Nanobody binding to a Bacteroidota lipoprotein

The surface of the Bacteroidota lipoprotein covered by this nanobody combined strands, loops and short stretches of helix, and it mixed aliphatic and aromatic side chains with charged ones. Everything said here about structures and binding was computed, not measured. Numbering runs sequentially along each chain and follows no antibody scheme.

Target: MNNINKTIMFFLSFVLFSCNENLSLNEKDVIKYDYLKPFLISNKTDFEGKHNIDTEDFEFSYEVVNTKRVLNEIDEKAKRESWHKRNLNTNTISYSKEIEIFKSELSLVVVNIKILENDNRIYFEIK

Starting nanobody: DVQLQASGGGSVQAGGSLRLSCVASQNISRFDGVGWYRQVPGSQRERVALIIFGRILYAGSVEGRFTISRDNAKNSIYLQMNNLKPEDSAVYYCRAGLRKIYWGQGTQVTVSS

Predicted starting complex, target first:
């Protein structure tokens, strides 16, 4: 069995064990978290979302016509909603805010935005 | 803080039934994920049944035998376990939440041959 066959068998085994099983999310699933609204702009297409069923993590992405304009719109909305911004590196922007997810319990929510060069797709990781 | 109290475990002969209950300290209608996991000593906790975004997921080994349900008025999550097998013996933990996950303390289920 060559390396290609081992790699295929490994990926199939990983999927079959479902150790990192993900649930596909649509926009309706994500928009119900009101605090995420600054990151879900109206002029977007091809929304893709996923959630690792055994963890608290979300991921979603969508396409836009003008990445720079949309990032500015997100920044304006996030600042208006009191999100704290950090630039992690050239291609990653982080927003954080303490959110009352359940009564009398504040949780720090972090939204990491990743942008790839020459790509019209914006990627979000919610921690 | 959200507290979860699991109960209803016990000892039963193979083929028998048990119903687990989990009571939450807050209104569970706010949770996008509620479920049951189990653990045998020396193994990782494994998912048994989950209600998540209105979808119901079962482990293959329990599908058709176990039924998860929730009663929002009683702040309760249930696991009806029918046709129990010795391999179902474990500590069962309830789970609530998705963006923040809360765990119960567990209830022991023991199925003898």
């Amino acid at each position: 069995m060559n390396n290609i066959n081992k790699t295929i068998m490994f990926f199939l085994s990983f999927v079959l064990f479902s150790c990192n099983e993900n649930l596909s999310l649509n926009e309706k699933d994500v928009i119900k978290y009101d605090y995420l609204k600054p990151f879900l702009i109206s002029n977007k297409t091809d929304f893709e979302g996923k959630h690792n069923i055994d963890t608290e993590d979300f991921e979603f992405s969508y396409e836009v016509v003008n990445t720079k304009r949309v990032l500015n719109e997100i920044d304006e909305k996030a600042k208006r909603e009191s999100w704290h911004k950090r630039n992690l590196n050239t291609n990653t922007i982080s927003y954080s805010k303490e959110i009352e997810i359940f009564k009398s319990e504040l949780s720090l929510v972090v939204v990491n935005i990743k942008i790839l060069e020459n790509d019209n797709r914006i990627y979000f990781e919610i921690k | 803080d959200v507290q979860l109290q699991a109960s209803g475990g016990g000892s039963v002969q193979a083929g028998g039934s048990l119903r687990l209950s989990c009571v939450a300290s807050q209104n569970i209608s706010r949770f996008d994920g509620v479920g049951w996991y189990r653990q045998v000593p020396g193994s990782q906790r494994e998912r048994v049944a989950l209600i998540i975004f209105g979808r119901i997921l079962y482990a293959g080994s329990v599908e058709g035998r176990f039924t998860i349900s929730r009663d929002n008025a009683k702040n309760s999550i249930y696991l009806q376990m029918n046709n129990l097998k010795p391999e179902d013996s474990a500590v069962y933990y309830c789970r609530a939440g998705l963006r923040k996950i809360y765990w119960g303390q567990g209830t022991q289920v023991t199925v003898s041959s």

Each mutant was made from the current lead, the best design up to that point, and compared with it. Changes always refer to the nanobody.

For F53Y in CDR2 with K100R in CDR3, the predicted outcome was a gain over the starting design. Phe53 had packed against target Leu25, Asp29 and Tyr33. Tyrosine kept these contacts, reached Leu23 and His51, and hydrogen-bonded to His51. Lys100 had lain against target Phe102, whereas arginine formed a salt bridge with Glu105 and a hydrogen bond to Ser107. Either change could have helped, and both were carried forward.

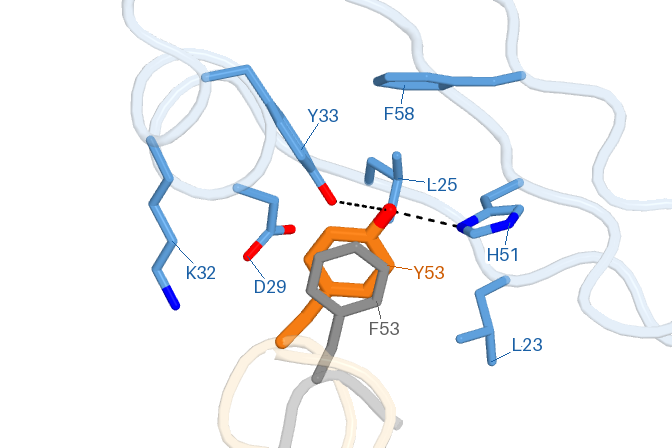
F53Y beside target Leu23, Leu25, Asp29, Tyr33 and His51, with the old side chain gray, the new one orange and the target blue. Only one of the repeated predictions is pictured each time, with dashes for its possible hydrogen bonds; the description keeps to bonds found in a majority of the models.

G54W in CDR2 with R100N was predicted to weaken the interaction. Gly54 had no steady contact, while tryptophan touched target Lys28 and Lys32 and hydrogen-bonded to Asp29. Asn100 kept the bond to target Ser107 but gave up the Glu105 salt bridge, and the nanobody's Tyr53 stopped packing on His51. The current lead stayed.

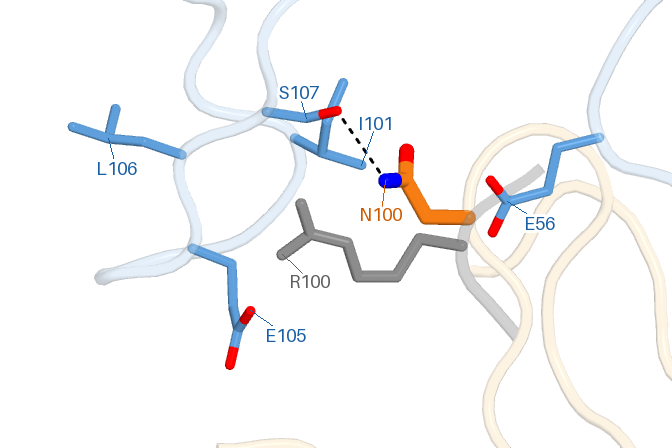
R100N near target Ile101, Glu105 and Ser107.

Once D32S in CDR1 and L98R in CDR3 were made, modelled binding remained about the same. Asp32 had only grazed target Lys32, and serine hydrogen-bonded to Glu56. Position 98 left target Tyr33 and His51 for Phe102 as the nanobody shifted. The pair was not kept.

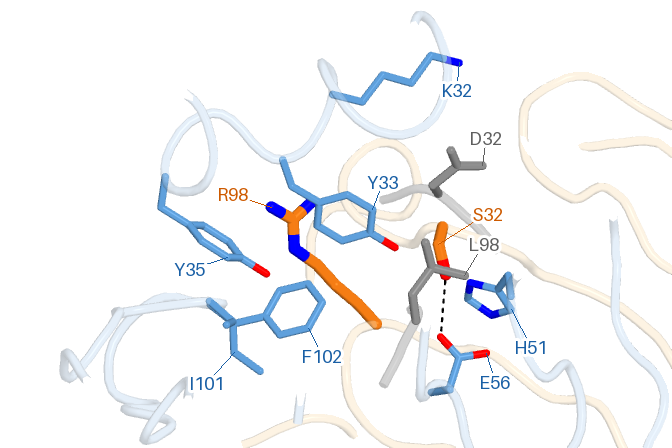
L98R and D32S among target Lys32, Tyr33, His51, Glu56 and Phe102.

The computed result for Y53R with L98F was a large loss. The model could not place this mutant reliably, so its contacts were unknown. Removing the tyrosine ring from its partly hydrophobic site may have been costly, but the changes were not separated.

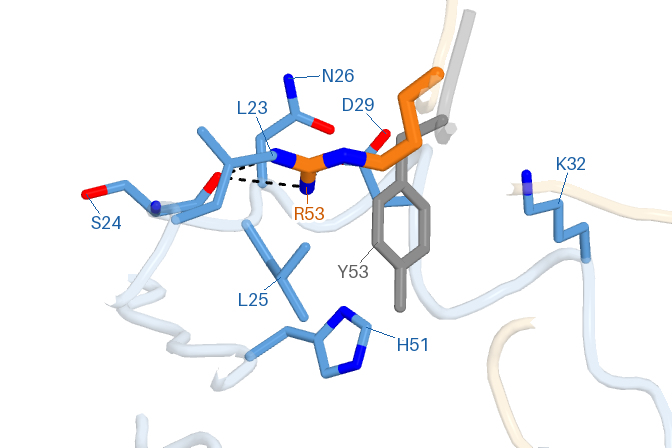
Y53R with target Leu23, Leu25, Asp29 and His51.

D32S alone was predicted to strengthen binding. Serine again bonded to target Glu56, an acid that aspartate would tend to repel. The nanobody shifted: its Gln26 bonded to the backbone of target Lys103, and its Leu98 left His51, packed on Phe102 and made a backbone hydrogen bond to Glu56. This mutant became the current lead, and the comparison suggested that L98R had earlier cancelled the benefit.

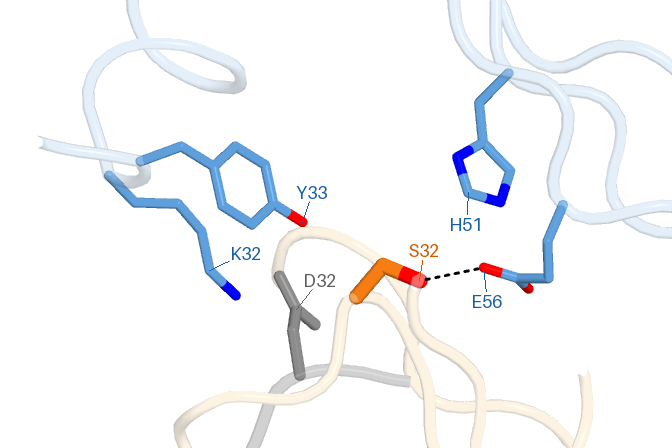
D32S with target Lys32, Tyr33, His51 and Glu56.

With G97T and R100Q in CDR3, modelled binding was badly undermined. Gly97 and, in the new pose, Arg100 had only brushed target Glu56. Threonine packed against it, while glutamine found no steady partner. The nanobody moved and its Ser32 lost the bond to Glu56, possibly through crowding by threonine.

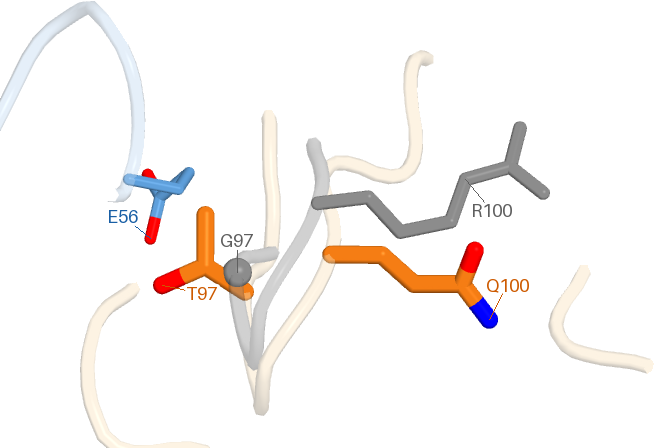
G97T and R100Q around target Glu56.

For L50K with R55L in CDR2, the prediction was a heavy loss. Leu50 had packed on target Ile53. Arg55 had packed on Leu23, bonded to the Ser24 backbone and paired with Asp29. No reliable pose emerged, but the pair put a charge at a hydrophobic contact and removed one from a salt bridge, and either could have hurt.

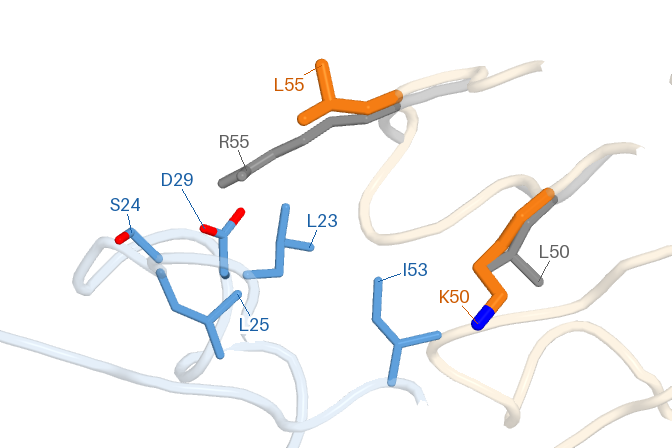
R55L and L50K, laid onto the earlier pose, with target Leu23, Ser24, Asp29 and Ile53.

L98R with I101V in CDR3 was expected to weaken the interaction greatly. Leu98 had sat against target Tyr33, Ile101 and Phe102, while arginine lay against His51 and Glu56 and lost the backbone bond to Glu56. Valine lost the faint contacts of the nanobody's Ile101. Although not isolated here, L98R again looked poorly suited to a hydrophobic site.

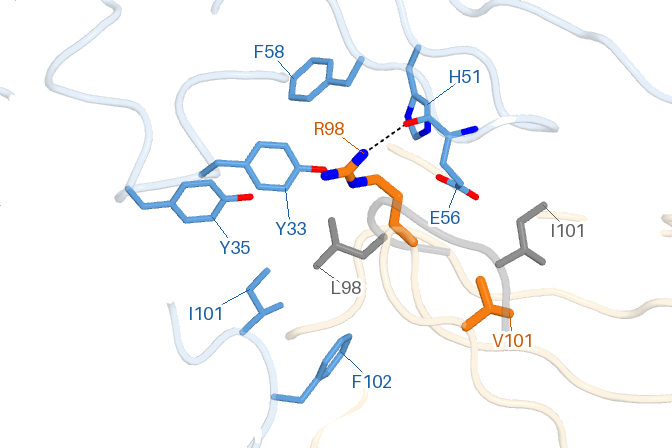
L98R and I101V near target Tyr33, His51, Glu56, Ile101 and Phe102.

After I52M in CDR2, predicted binding was much weaker. Isoleucine had packed on target Leu23, and methionine kept that contact while adding His51 and Ile53. The added contacts did not explain the loss, though a rigid, branched side chain may have supported the loop better.

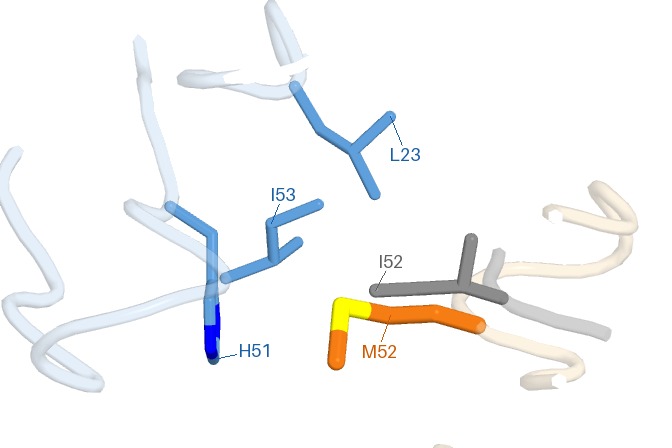
I52M with target Leu23, His51 and Ile53.

The modelled outcome for R99S in CDR3 was a loss. Arginine had packed on target Lys127 and bonded to the backbones of Leu108 and Lys127. Serine, apparently too short to reach them, only skimmed Glu56, and the neighbouring Leu98 lost its backbone bond to that residue.

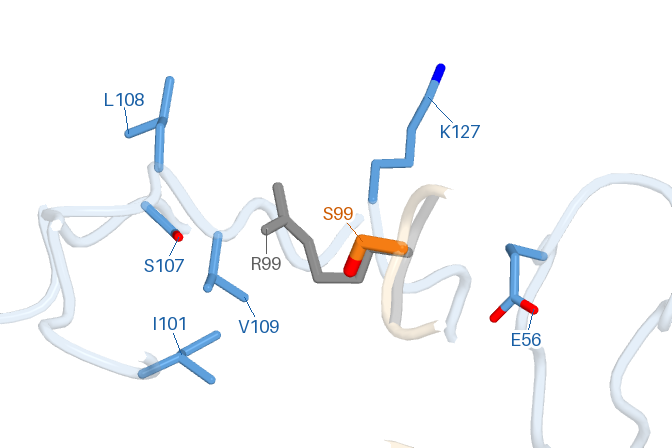
R99S with target Glu56, Leu108 and Lys127.

R100V was predicted to weaken binding sharply. Arginine had only brushed target Glu56, and valine made similarly faint contact with Ile101 and Ser107, so direct contacts explained little. Elsewhere, the nanobody's Ser32 lost its bond to Glu56 and its Arg95 lost one to the Ile53 backbone, which hinted at an indirect effect on the loops.

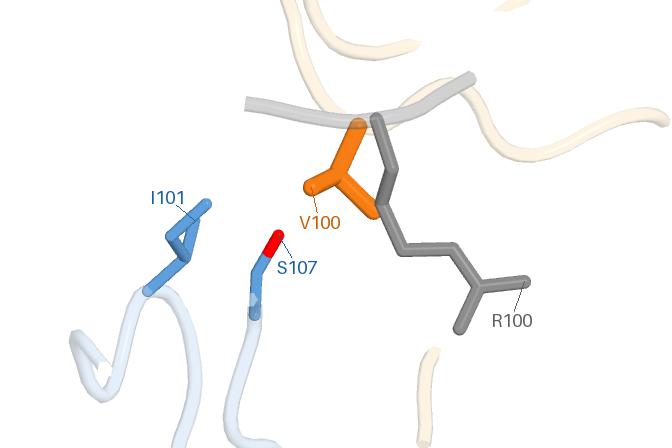
R100V with target Ile101 and Ser107, the old nanobody laid onto the new pose.

Once S29D was made in CDR1, the computed interaction was strengthened. Serine had hardly touched target Lys32, whereas the new residue hydrogen-bonded to it through the backbone, and the nanobody's Arg30 packed on Phe102. Aspartate may have helped by settling the loop, since no salt bridge appeared. This mutant became the current lead.

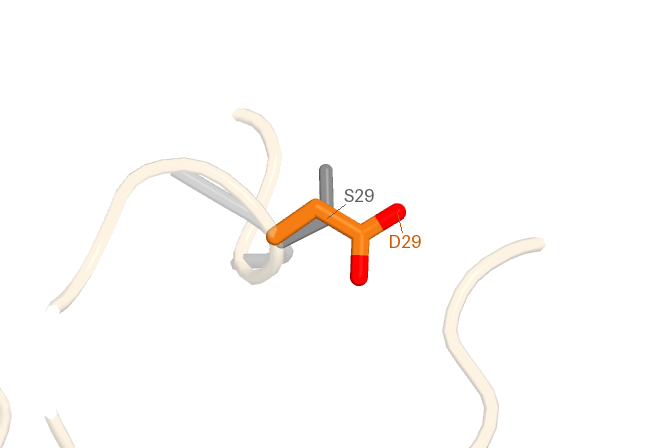
S29D, with no target residue close enough to be drawn.

For Y53V, the predicted outcome was a large loss. Tyrosine had by now been hydrogen-bonding to both target Tyr33 and His51. Valine still touched Leu25, Asp29 and His51, but it lost those bonds and the packing on Leu23 and Tyr33, probably being too small for the site.

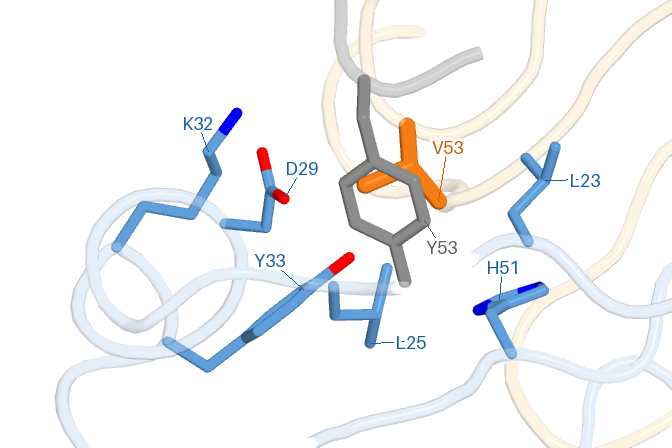
Y53V among target Leu23, Leu25, Asp29, Tyr33 and His51.

R55Y greatly weakened the modelled interaction. Tyrosine still packed on target Leu23 and hydrogen-bonded to Asp29, but the salt bridge and the bond to the Ser24 backbone were gone. The nanobody shifted, and its Arg30 let go of target Ile101 and Phe102. A neutral hydrogen bond seemed a poor substitute for the charge pair.

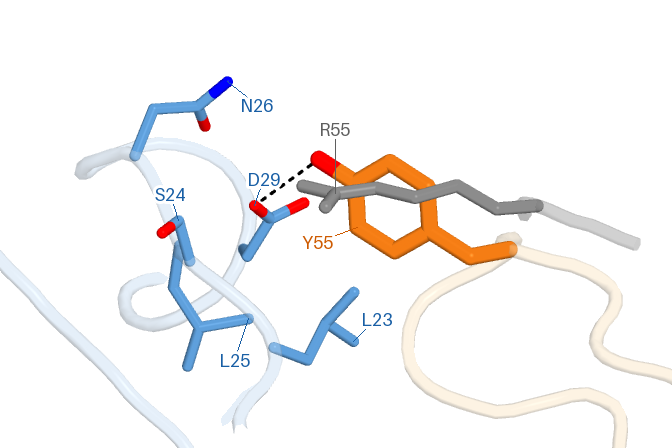
R55Y with target Leu23, Ser24 and Asp29.

With F31D in CDR1 and R99Y, predicted binding fell steeply. Phe31 had packed on target Phe102 and made a backbone bond to Lys32, and aspartate traded these for a salt bridge with Lys32. Tyr99 moved to target Tyr33 and Tyr35, abandoning Leu108 and Lys127. In the shifted pose, the nanobody's Val2 and Gln26 also left Phe102. Neither change could be singled out.

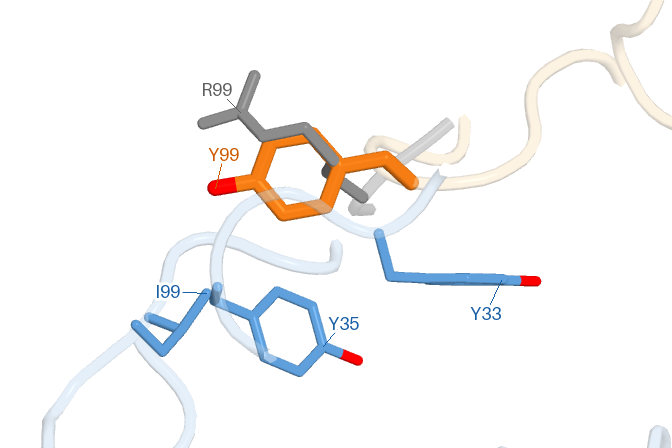
R99Y near target Tyr33 and Tyr35, the old nanobody laid onto the new pose.

The computed outcome for Y53L was a major loss. Leucine packed on target Leu23, Leu25 and His51, but it missed Asp29 and Tyr33 and offered no hydroxyl for hydrogen bonding. The nanobody's Arg55 also lost its salt bridge. As with valine, hydrophobicity alone appeared insufficient.

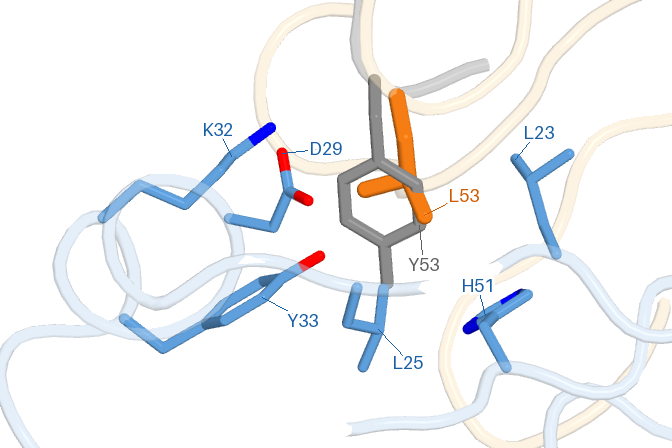
Y53L among target Leu23, Leu25, Asp29, Tyr33 and His51.

L50A was predicted to weaken the interaction severely. Leucine had packed on target Ile53, and alanine made no steady contact, presumably leaving a gap. The nanobody's Arg47 gained contacts with Ile53 and Asp54, but its Gln26 and Arg30 came away from Phe102.

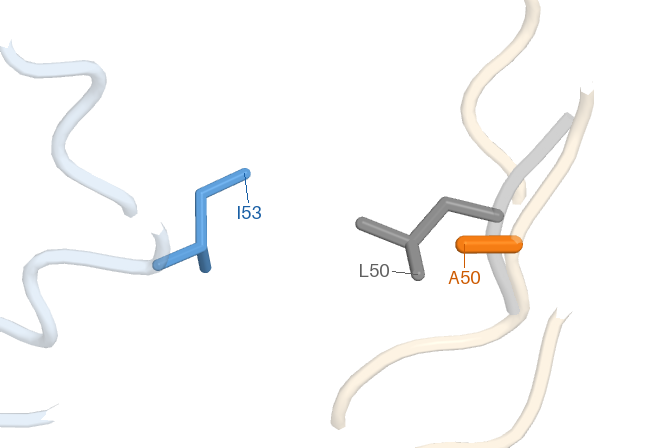
L50A beside target Ile53.

The best design overall carried S29D, D32S, F53Y and K100R. It was predicted to bind far better than the starting nanobody, and its interface was modelled with confidence.

Final nanobody: DVQLQASGGGSVQAGGSLRLSCVASQNIDRFSGVGWYRQVPGSQRERVALIIYGRILYAGSVEGRFTISRDNAKNSIYLQMNNLKPEDSAVYYCRAGLRRIYWGQGTQVTVSS

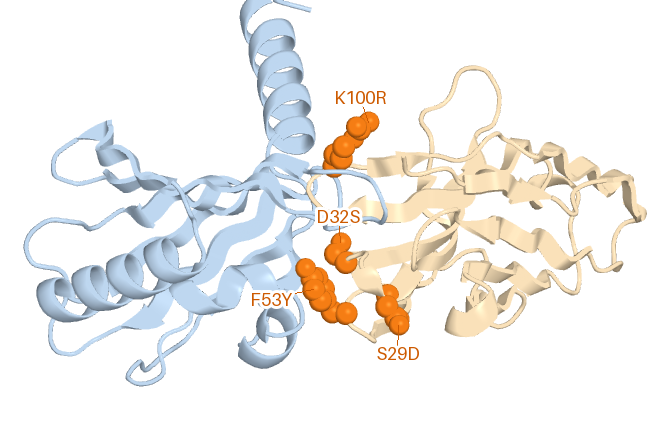
The final complex, with the target pale blue, the nanobody pale orange and the changed side chains as orange spheres.

The predictions favored a CDR2 fitted closely to this target. Position 53 did best as tyrosine, with ring packing and hydrogen bonds at target Tyr33 and His51. Arg55 supplied a positive charge for target Asp29, while Leu50 and Ile52 covered target Ile53 and Leu23.

In CDR1, the models preferred a small, neutral, polar residue at 32 facing target Glu56, and aspartate at 29. In CDR3, they favored a long arginine at 99 reaching the backbones of target Leu108 and Lys127, and arginine at 100 despite its sparse final contacts. Hydrophobic Phe31 and Leu98 against target Phe102 also appeared worth keeping, though they were changed only in pairs.

The predictions argued against aliphatic residues at 53, losing the charge at 55, shortening 50 or 99, methionine at 52, valine at 100, an acid at 32 and probably arginine at 98. Extra contacts alone did not reliably improve predicted binding.